Side-chain swaps in a minibinder against a Bacteroidota ATP-binding protein

Target, an ATP-binding protein from Bacteroidota: MQKEIIVIIGGPGTGKSSIIDSLVAKGYCCYPEISREVTLEAQKRGIEQLFLEDPLLFSQMLLDGRVKQYNNAQNEAHTMVFIDRGIPDVVAYLDYIGDSYPDHFDLACRENNYTKIFILPPWEEIYQSDSERYENFEQAKTIYKHLIETYQKYGYHLIEVPKDSVDNRILYILDKI

Starting binder: MSERTRELFAEVNALIDELLRFPTRPAQKLAKLIAWFVWLEGPPITDRELELMIRNLKARIAEEKRRQ

Folding the sequences together gives this model.
């Protein structure tokens, strides 16, 4: 009966896309990651690298999209909704680069509360084979720690998903809901 | 991933590491912006996007070296 609004966070080299793809294939309601769409839309308007050229506008567009996903998830008939990344990711980005931002970013994090947060650690073997990013694995671990700290600031308890097969990771996630 | 794309990622990552060695705010911010995008926000990233990142990283590194 209780609605579950579940966020999965993690970057490349964590297996997140495989988990999301499998949840979709199993018939779960999943809302997609939106940062690529925002980037492509800006490129159509002649802004080739929005994240670089206007980090605050990039962040505002992500904030708006993620708040919309949260509101849609609240209105879903499904009692379980998975969302690929959350509103606090936006604040994590701005804090990570050292930029200031309007108070409404913080307010959005406080007012739109997810029920469960799963985090996928960087996985060295996937990281090396998937993206040729192994020489920056330490940087991925630094960003991962920063994401954890940001979600904890907003009162979330993060559930780390163990390194395992996709099927076992999904079983673990479903058992913890 | 093509061999060219792999080489472009390797170059971006090396330039990020080089730029992070400069303590100035512009160096730190640019390196972190690109690192965040490459590792979290941007995939799938095109060769064109990687080439633009390389151009920006090299220009900032050159400016930082002039200031030393």

Every structure here is a computed model, and every binding outcome is a prediction drawn from those models, not a measurement.

Step 1. Binder Ala10 in helix 1 grazes target Glu135. In the binder's loop, Leu40 lies against target Ile143 and Leu147, its backbone bonded to Arg85, and Thr46 grazes target Arg36. Does Ala10→Pro + Leu40→Arg + Thr46→Ile weaken binding?

Prediction: Yes, greatly, so the starting design stays. Arg40 pairs with target Glu33 but brings positive charge close to Arg85. That repulsion may hurt, as may a proline within a helix.

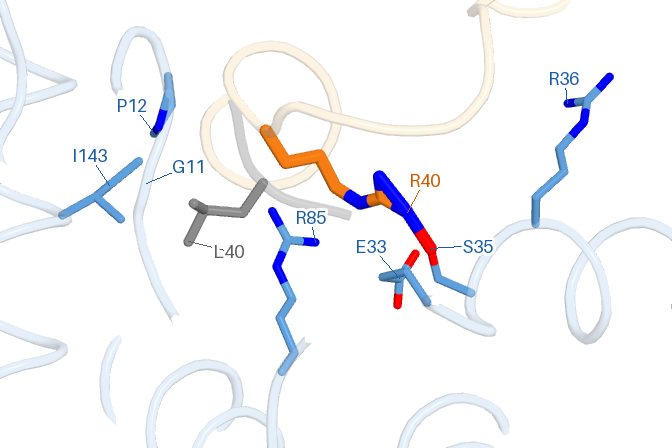
Leu40→Arg near target Glu33, Ser35 and Arg85, with the old side chain gray, the new one orange and target residues blue. Each close-up shows one of several predicted models, with close polar atoms joined by dashes; the discussion ignores those that don't recur across predictions.

Step 2. Binder Trp39 in helix 2 rests on target Tyr127, Asn136 and Ile143, while Leu40 meets Ile143, Leu147 and Arg85. Is binding worse or better with Trp39→Gly + Leu40→Glu?

Prediction: Neither; it is about the same, and the starting design stays. Gly39 only brushes target Pro12, and Glu40 finds no lasting partner. Both large hydrophobic side chains appear dispensable.

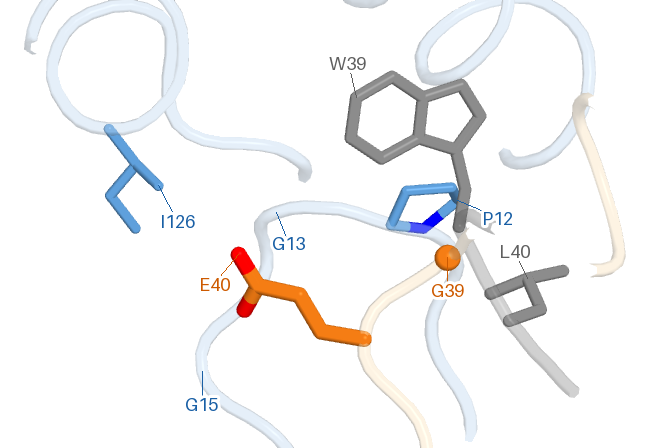
Leu40→Glu + Trp39→Gly near target Pro12, Gly13, Gly15 and Ile126, with the old binder laid onto the new pose.

Step 3. Binder Lys32 in helix 2 lies across target Tyr96 and Ile97. Binder Glu49 in helix 3 forms a salt bridge with target Arg36 and a hydrogen bond with Gln43. What does Lys32→Glu + Glu49→Leu do to target engagement?

Prediction: Probably much weaker engagement; the pair is dropped. Glu32 keeps only Tyr96, and Leu49 settles against target Gln49 and Phe51. Leucine cannot replace either polar link, a likely cost.

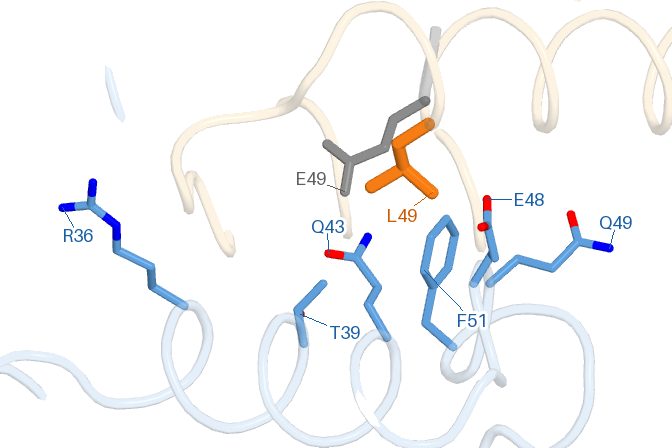
Glu49→Leu among target Arg36, Gln43, Gln49 and Phe51.

Step 4. Binder Phe37 in helix 2 touches target Phe51. The binder's loop residue Glu41 bonds to target Ser35 and pairs with Arg66 and Arg85, close to acidic Glu33. Binder Asn56 in helix 3 hydrogen-bonds to target Gln49. Say we build in Phe37→Tyr + Glu41→Gln + Asn56→His. Gain, loss or no real change?

Prediction: Gain, and this becomes the best design so far. Tyr37 keeps target Phe51, adds Phe58 and hydrogen-bonds to Thr39. Gln41 bonds to target Ser35 and Thr39, and His56 leans on target Leu52. The added hydroxyl and relief of repulsion from Glu33 could both help, but the swaps are not tested separately.

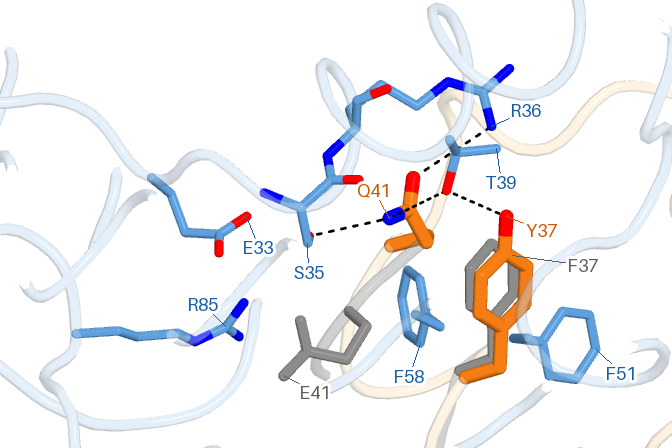
Glu41→Gln + Phe37→Tyr beside target Glu33, Ser35, Thr39, Phe51 and Phe58.

Step 5. Binder Leu20 in helix 1 skims target Gln139, and Leu33 in helix 2 nestles against target Pro55, Tyr93 and Ile97. Can you tell whether Leu20→Val + Leu33→Phe improves or worsens binding?

Prediction: It worsens it sharply and is set aside. Val20 has no stable contact, and Phe33 keeps target Pro55 and Ile97 but loses Tyr93. A rigid ring may fit this hydrophobic patch poorly.

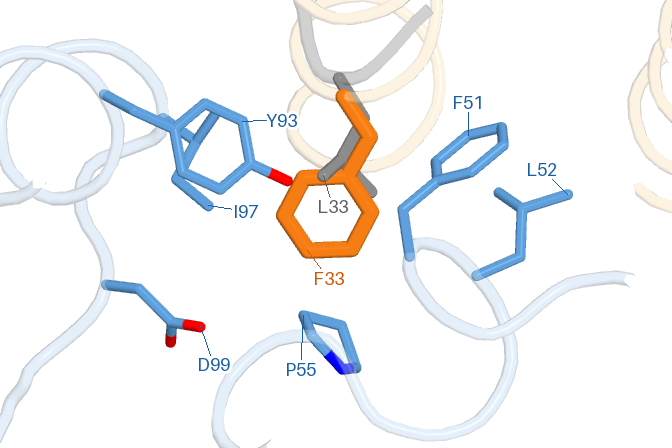
Leu33→Phe among target Phe51, Leu52, Pro55, Tyr93 and Ile97.

Step 6. In binder helix 2, Lys29 pairs with target Asp99, and Trp39 now sits against target Gly10, Gly11, Arg85, Ala140, Ile143 and Leu147. Lys29→Phe + Trp39→Tyr: good idea or bad idea for binding?

Prediction: Bad idea; binding drops, and the step 4 design stays. Phe29 touches target Ile97 and Asp99, while Tyr39 hydrogen-bonds to Asn136 and Gln139. The new bonds may not repay the lost salt bridge.

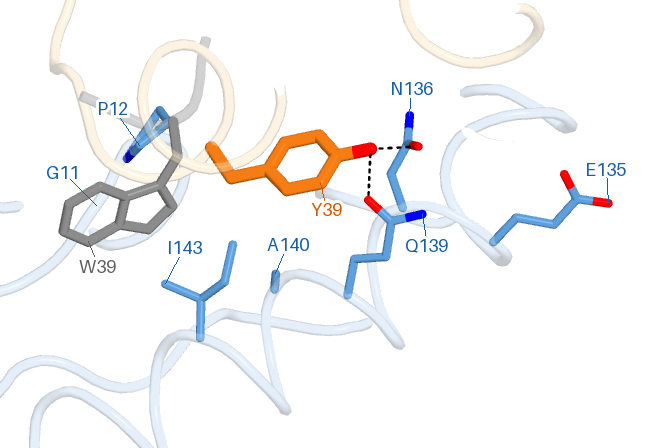
Trp39→Tyr near target Asn136, Gln139 and Ile143.

Step 7. In binder helix 1, Phe9 rests on target Tyr134 and Asn13 bonds to that residue's backbone. Binder Gln41 bonds to target Ser35 and Thr39. Does Phe9→Arg + Asn13→Tyr + Gln41→Glu weaken binding?

Prediction: Yes, it does, so none is kept. Arg9 has no lasting partner, and Tyr13 touches target Asn136 without the backbone bond. Glu41 pairs with target Arg85 but again sits near Glu33. Either the loosened helix 1 or that repulsion could be responsible.

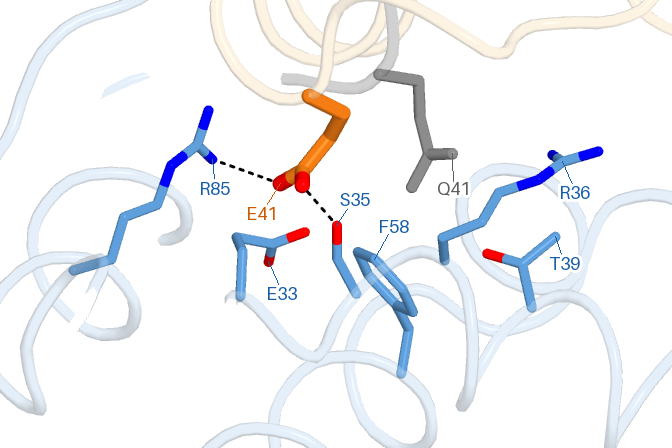
Gln41→Glu near target Glu33, Ser35, Thr39 and Arg85.

Step 8. Met1, at the binder's tip, touches target Tyr134. Binder Trp39 lies between target Gly10 and Ile143, and Thr46 grazes target Arg36. Is binding worse or better with Met1→Arg + Trp39→Tyr + Thr46→Ala?

Prediction: Worse, and the step 4 design stays. Arg1 and Ala46 make no stable contact. Tyr39 again lies toward target Asn136 and Gln139, away from Gly10 and Gly11. Its presence in both this loss and step 6 suggests a poor fit, without proving it.

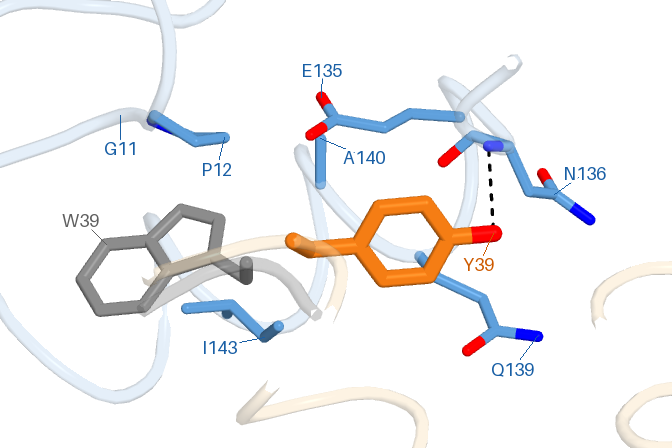
Trp39→Tyr alongside target Gly11, Asn136, Gln139 and Ile143.

Step 9. Binder Lys32 covers target Tyr96 and Ile97, loop residue Gly42 skims target Tyr134, and Arg48 in helix 3 pairs with target Glu48. What follows for engagement from Lys32→Ser + Gly42→Ser + Arg48→Phe?

Prediction: Probably far weaker engagement; all are discarded. Ser32 keeps both neighbors, Ser42 brushes target Lys16 and Arg85, and Phe48 hardly reaches Glu48. The lost salt bridge may matter, as may glycine's backbone freedom.

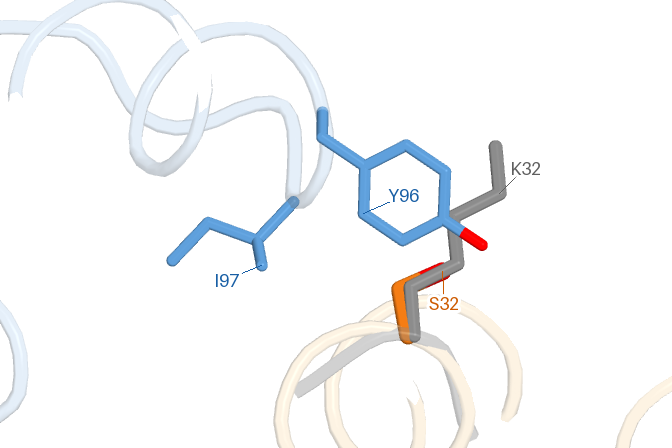
Lys32→Ser against target Tyr96 and Ile97.

Step 10. Binder Lys29 pairs with target Asp99, Ala35 in helix 2 grazes target Gln139 and Ile143, and Leu40 now meets target Ser35, Phe58 and Arg85. Suppose we make Lys29→Met + Ala35→Val + Leu40→Arg. Gain, loss or no real change?

Prediction: A large loss, so the step 4 design stays. Val35 touches target Gln139, and Met29 meets Asp99 with no charge to offer. Arg40 again crowds target Arg85, so unfavorable electrostatics is a plausible cause.

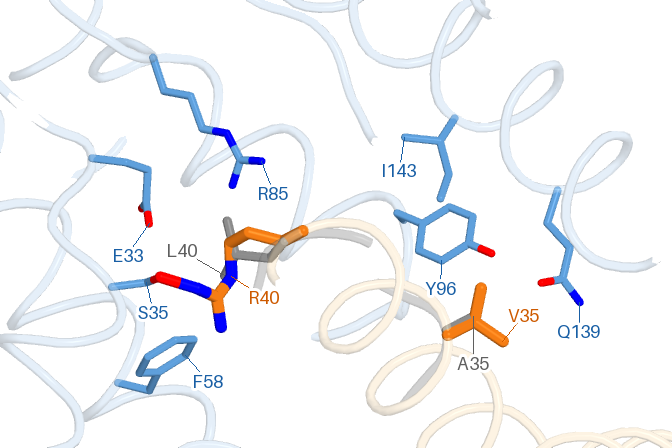
Leu40→Arg + Ala35→Val near target Ser35, Phe58, Arg85 and Gln139.

Step 11. Binder Leu33 contacts target Pro55, Tyr93 and Ile97, Gly42 skims target Tyr134, and Met53 in helix 3 rests on target Phe51. Does Leu33→Phe + Gly42→Lys + Met53→Asp improve or worsen binding?

Prediction: It worsens it greatly and is not kept. Phe33 trades target Tyr93 for Phe51 and Leu52, Lys42 brushes Arg133, and Asp53 bonds to Gln49. Removing methionine's hydrophobic cover from Phe51 is one likely cost.

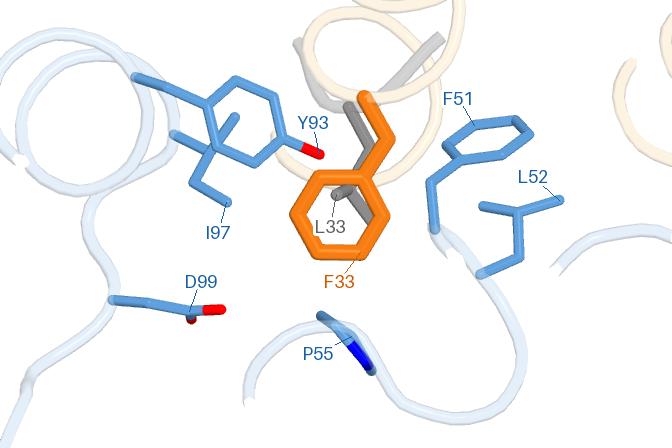
Leu33→Phe near target Phe51, Leu52, Pro55 and Ile97.

Step 12. Binder Lys32 lies on target Tyr96 and Ile97, while binder Glu49 holds target Arg36, Gln43 and Gln49. Lys32→Glu + Glu49→Arg: good idea or bad idea?

Prediction: Bad idea; binding falls steeply, and the step 4 design stays. The model finds no reliable placement for this binder, so its contacts are unknown. Arg49 would presumably face target Arg36, turning attraction into repulsion.

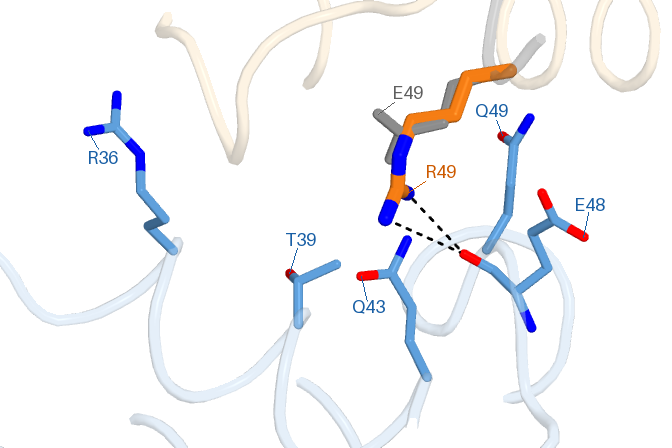
Glu49→Arg with target Arg36, Gln43 and Gln49.

Step 13. Binder Arg6 in helix 1 has no stable partner at this point, Lys32 covers target Tyr96 and Ile97, and loop residue Pro43 touches target Tyr134. Does Arg6→Gln + Lys32→Leu + Pro43→Tyr weaken binding?

Prediction: Yes, greatly, and all are dropped. Leu32 keeps both neighbors, while Gln6 and Tyr43 have no lasting contacts. The contacts explain little of so large a fall; lysine's charge or proline's hold on the loop's shape may matter.

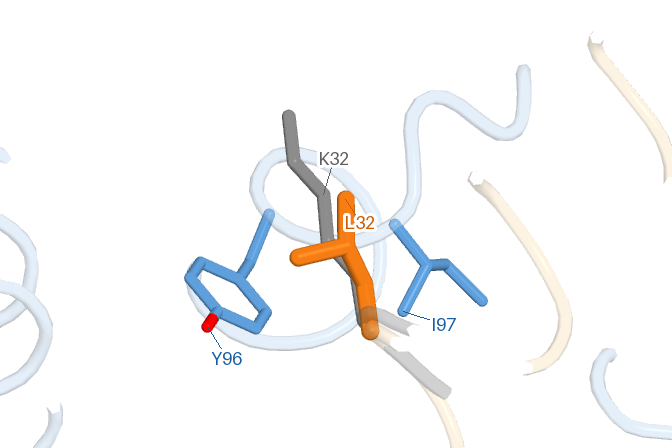
Lys32→Leu against target Tyr96 and Ile97.

Step 14. In binder helix 2, Ile34 touches target Phe51, Tyr37 engages target Thr39, Phe51 and Phe58, and Trp39 lies between Gly10 and Ile143. Is binding worse or better with Ile34→Phe + Tyr37→Asp + Trp39→Leu?

Prediction: Much worse; the step 4 design stays. Phe34 adds target Leu52 and Leu39 lies toward Asn136 and Gln139, but Asp37 keeps only Phe51. Binder Leu33 also loses its usual partners. A charge probably suits this aromatic patch badly.

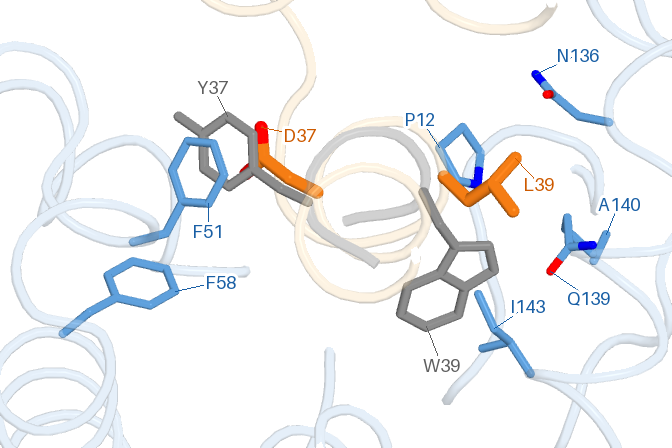
Trp39→Leu + Tyr37→Asp near target Phe51, Phe58, Gln139 and Ile143.

Step 15. Binder Leu33 meets target Pro55, Tyr93 and Ile97, and Trp39 meets target Gly10, Gly11, Arg85, Ala140, Ile143 and Leu147. What does Leu33→Met + Trp39→Gly do to engagement?

Prediction: Probably stronger engagement, making this the best design so far. Met33 spans target Phe51, Leu52, Pro55 and Ile97. Gly39 only skims Pro12 and Tyr134, and binder Tyr37 gains a bond to target Arg36. Phe33 reaches the same partners in step 11, so any advantage of methionine may lie in its flexibility. Removing tryptophan may also let the helix settle.

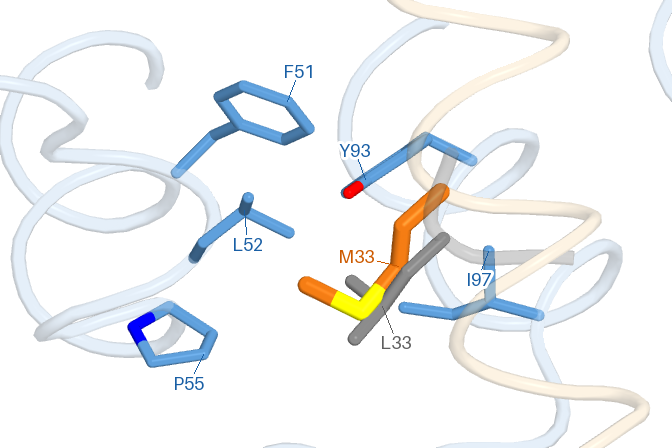
Leu33→Met among target Phe51, Leu52, Pro55, Tyr93 and Ile97.

Step 16. Binder Leu40 now touches only target Ser35, and Asp47 and Arg60 in helix 3 have no stable partners. Say we introduce Leu40→Glu + Asp47→Asn + Arg60→Met. Gain, loss or no real change?

Prediction: No real change, so the step 15 design stays. Asn47 and Met60 remain unengaged. Glu40 pairs with target Arg85 but sits near Glu33, and the effects may cancel.

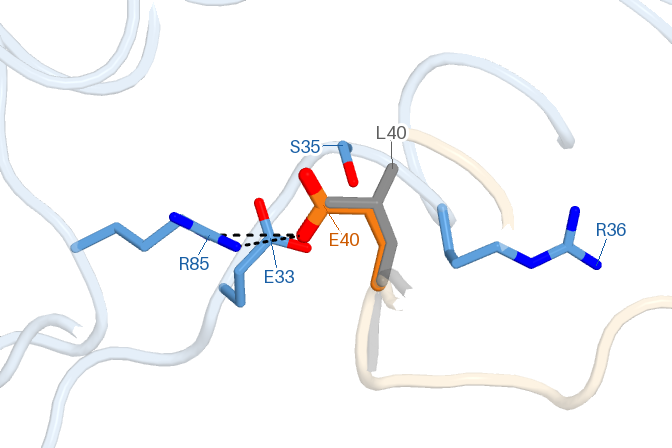
Leu40→Glu near target Glu33, Ser35 and Arg85.

Step 17. Binder Phe9 now has no lasting contact, and Asn13 only brushes the target loop from Arg133 to Asn136. Will Phe9→Arg + Asn13→Tyr improve or worsen binding?

Prediction: It worsens it and is set aside. Arg9 remains unpartnered, and Tyr13 rests on target Arg133. Binder Tyr37 loses its bond to target Arg36, hinting at a shifted pose. The pair may also explain the loss in step 7.

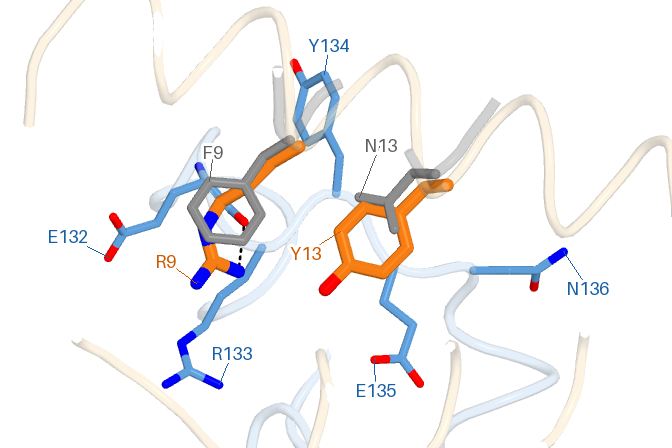
Asn13→Tyr + Phe9→Arg beside the target loop from Glu132 to Asn136.

Step 18. Binder Gly39 skims target Pro12 and Tyr134, and Leu40 touches target Ser35. Gly39→Trp + Leu40→Met: good idea or bad idea?

Prediction: Bad idea; binding drops, and neither is kept. Trp39 contacts target Gly10, Gly11, Pro12, Ala140 and Ile143, and Met40 meets Arg85. Binder Tyr37, however, loses its bond to target Arg36, so the added bulk may displace more useful contacts.

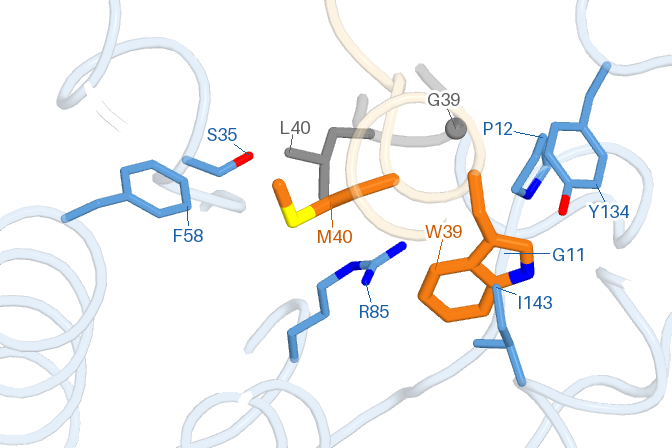
Gly39→Trp + Leu40→Met near target Gly11, Pro12, Arg85 and Ile143.

The best design overall comes from step 15 and carries Leu33→Met + Phe37→Tyr + Trp39→Gly + Glu41→Gln + Asn56→His. Its modeled interface is confident, and it is predicted to bind far better than the start.

Final binder: MSERTRELFAEVNALIDELLRFPTRPAQKLAKMIAWYVGLQGPPITDRELELMIRHLKARIAEEKRRQ

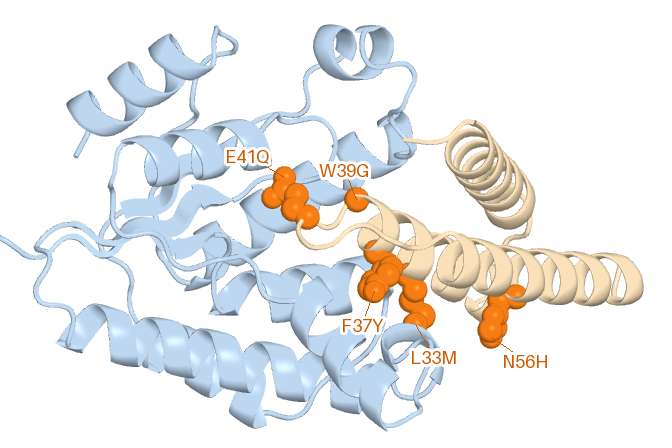
The whole final complex, with the target pale blue, the binder pale orange and the side chains that differ from the start as orange spheres.

What does this target want from a binder? The predictions favor hydrophobic cover for target Phe51, Leu52, Pro55 and Ile97, led by a flexible binder Met33 with Ile34, Met53 and His56 alongside. Binder Tyr37 offers a ring to target Phe51 and Phe58 and hydrogen bonds to Arg36 and Thr39. Binder Trp36, never swapped, lies against target Ala92, Tyr93, Tyr96 and Ile143. Around this core, the predictions favor keeping binder Lys29 by target Asp99, Lys32 over Tyr96 and Ile97, Arg48 by Glu48, and Glu49 by Arg36. They also lean toward glycine at binder position 39, leucine or glutamate at 40, and neutral glutamine at 41.

The predictions disfavor designs with binder Phe33, Arg40, aspartate at 37 or 53, tyrosine or leucine at 39, Arg9 together with Tyr13, or replacements for Gly42 and Pro43 in the loop. Every step combines swaps, so these preferences for individual positions remain inferences.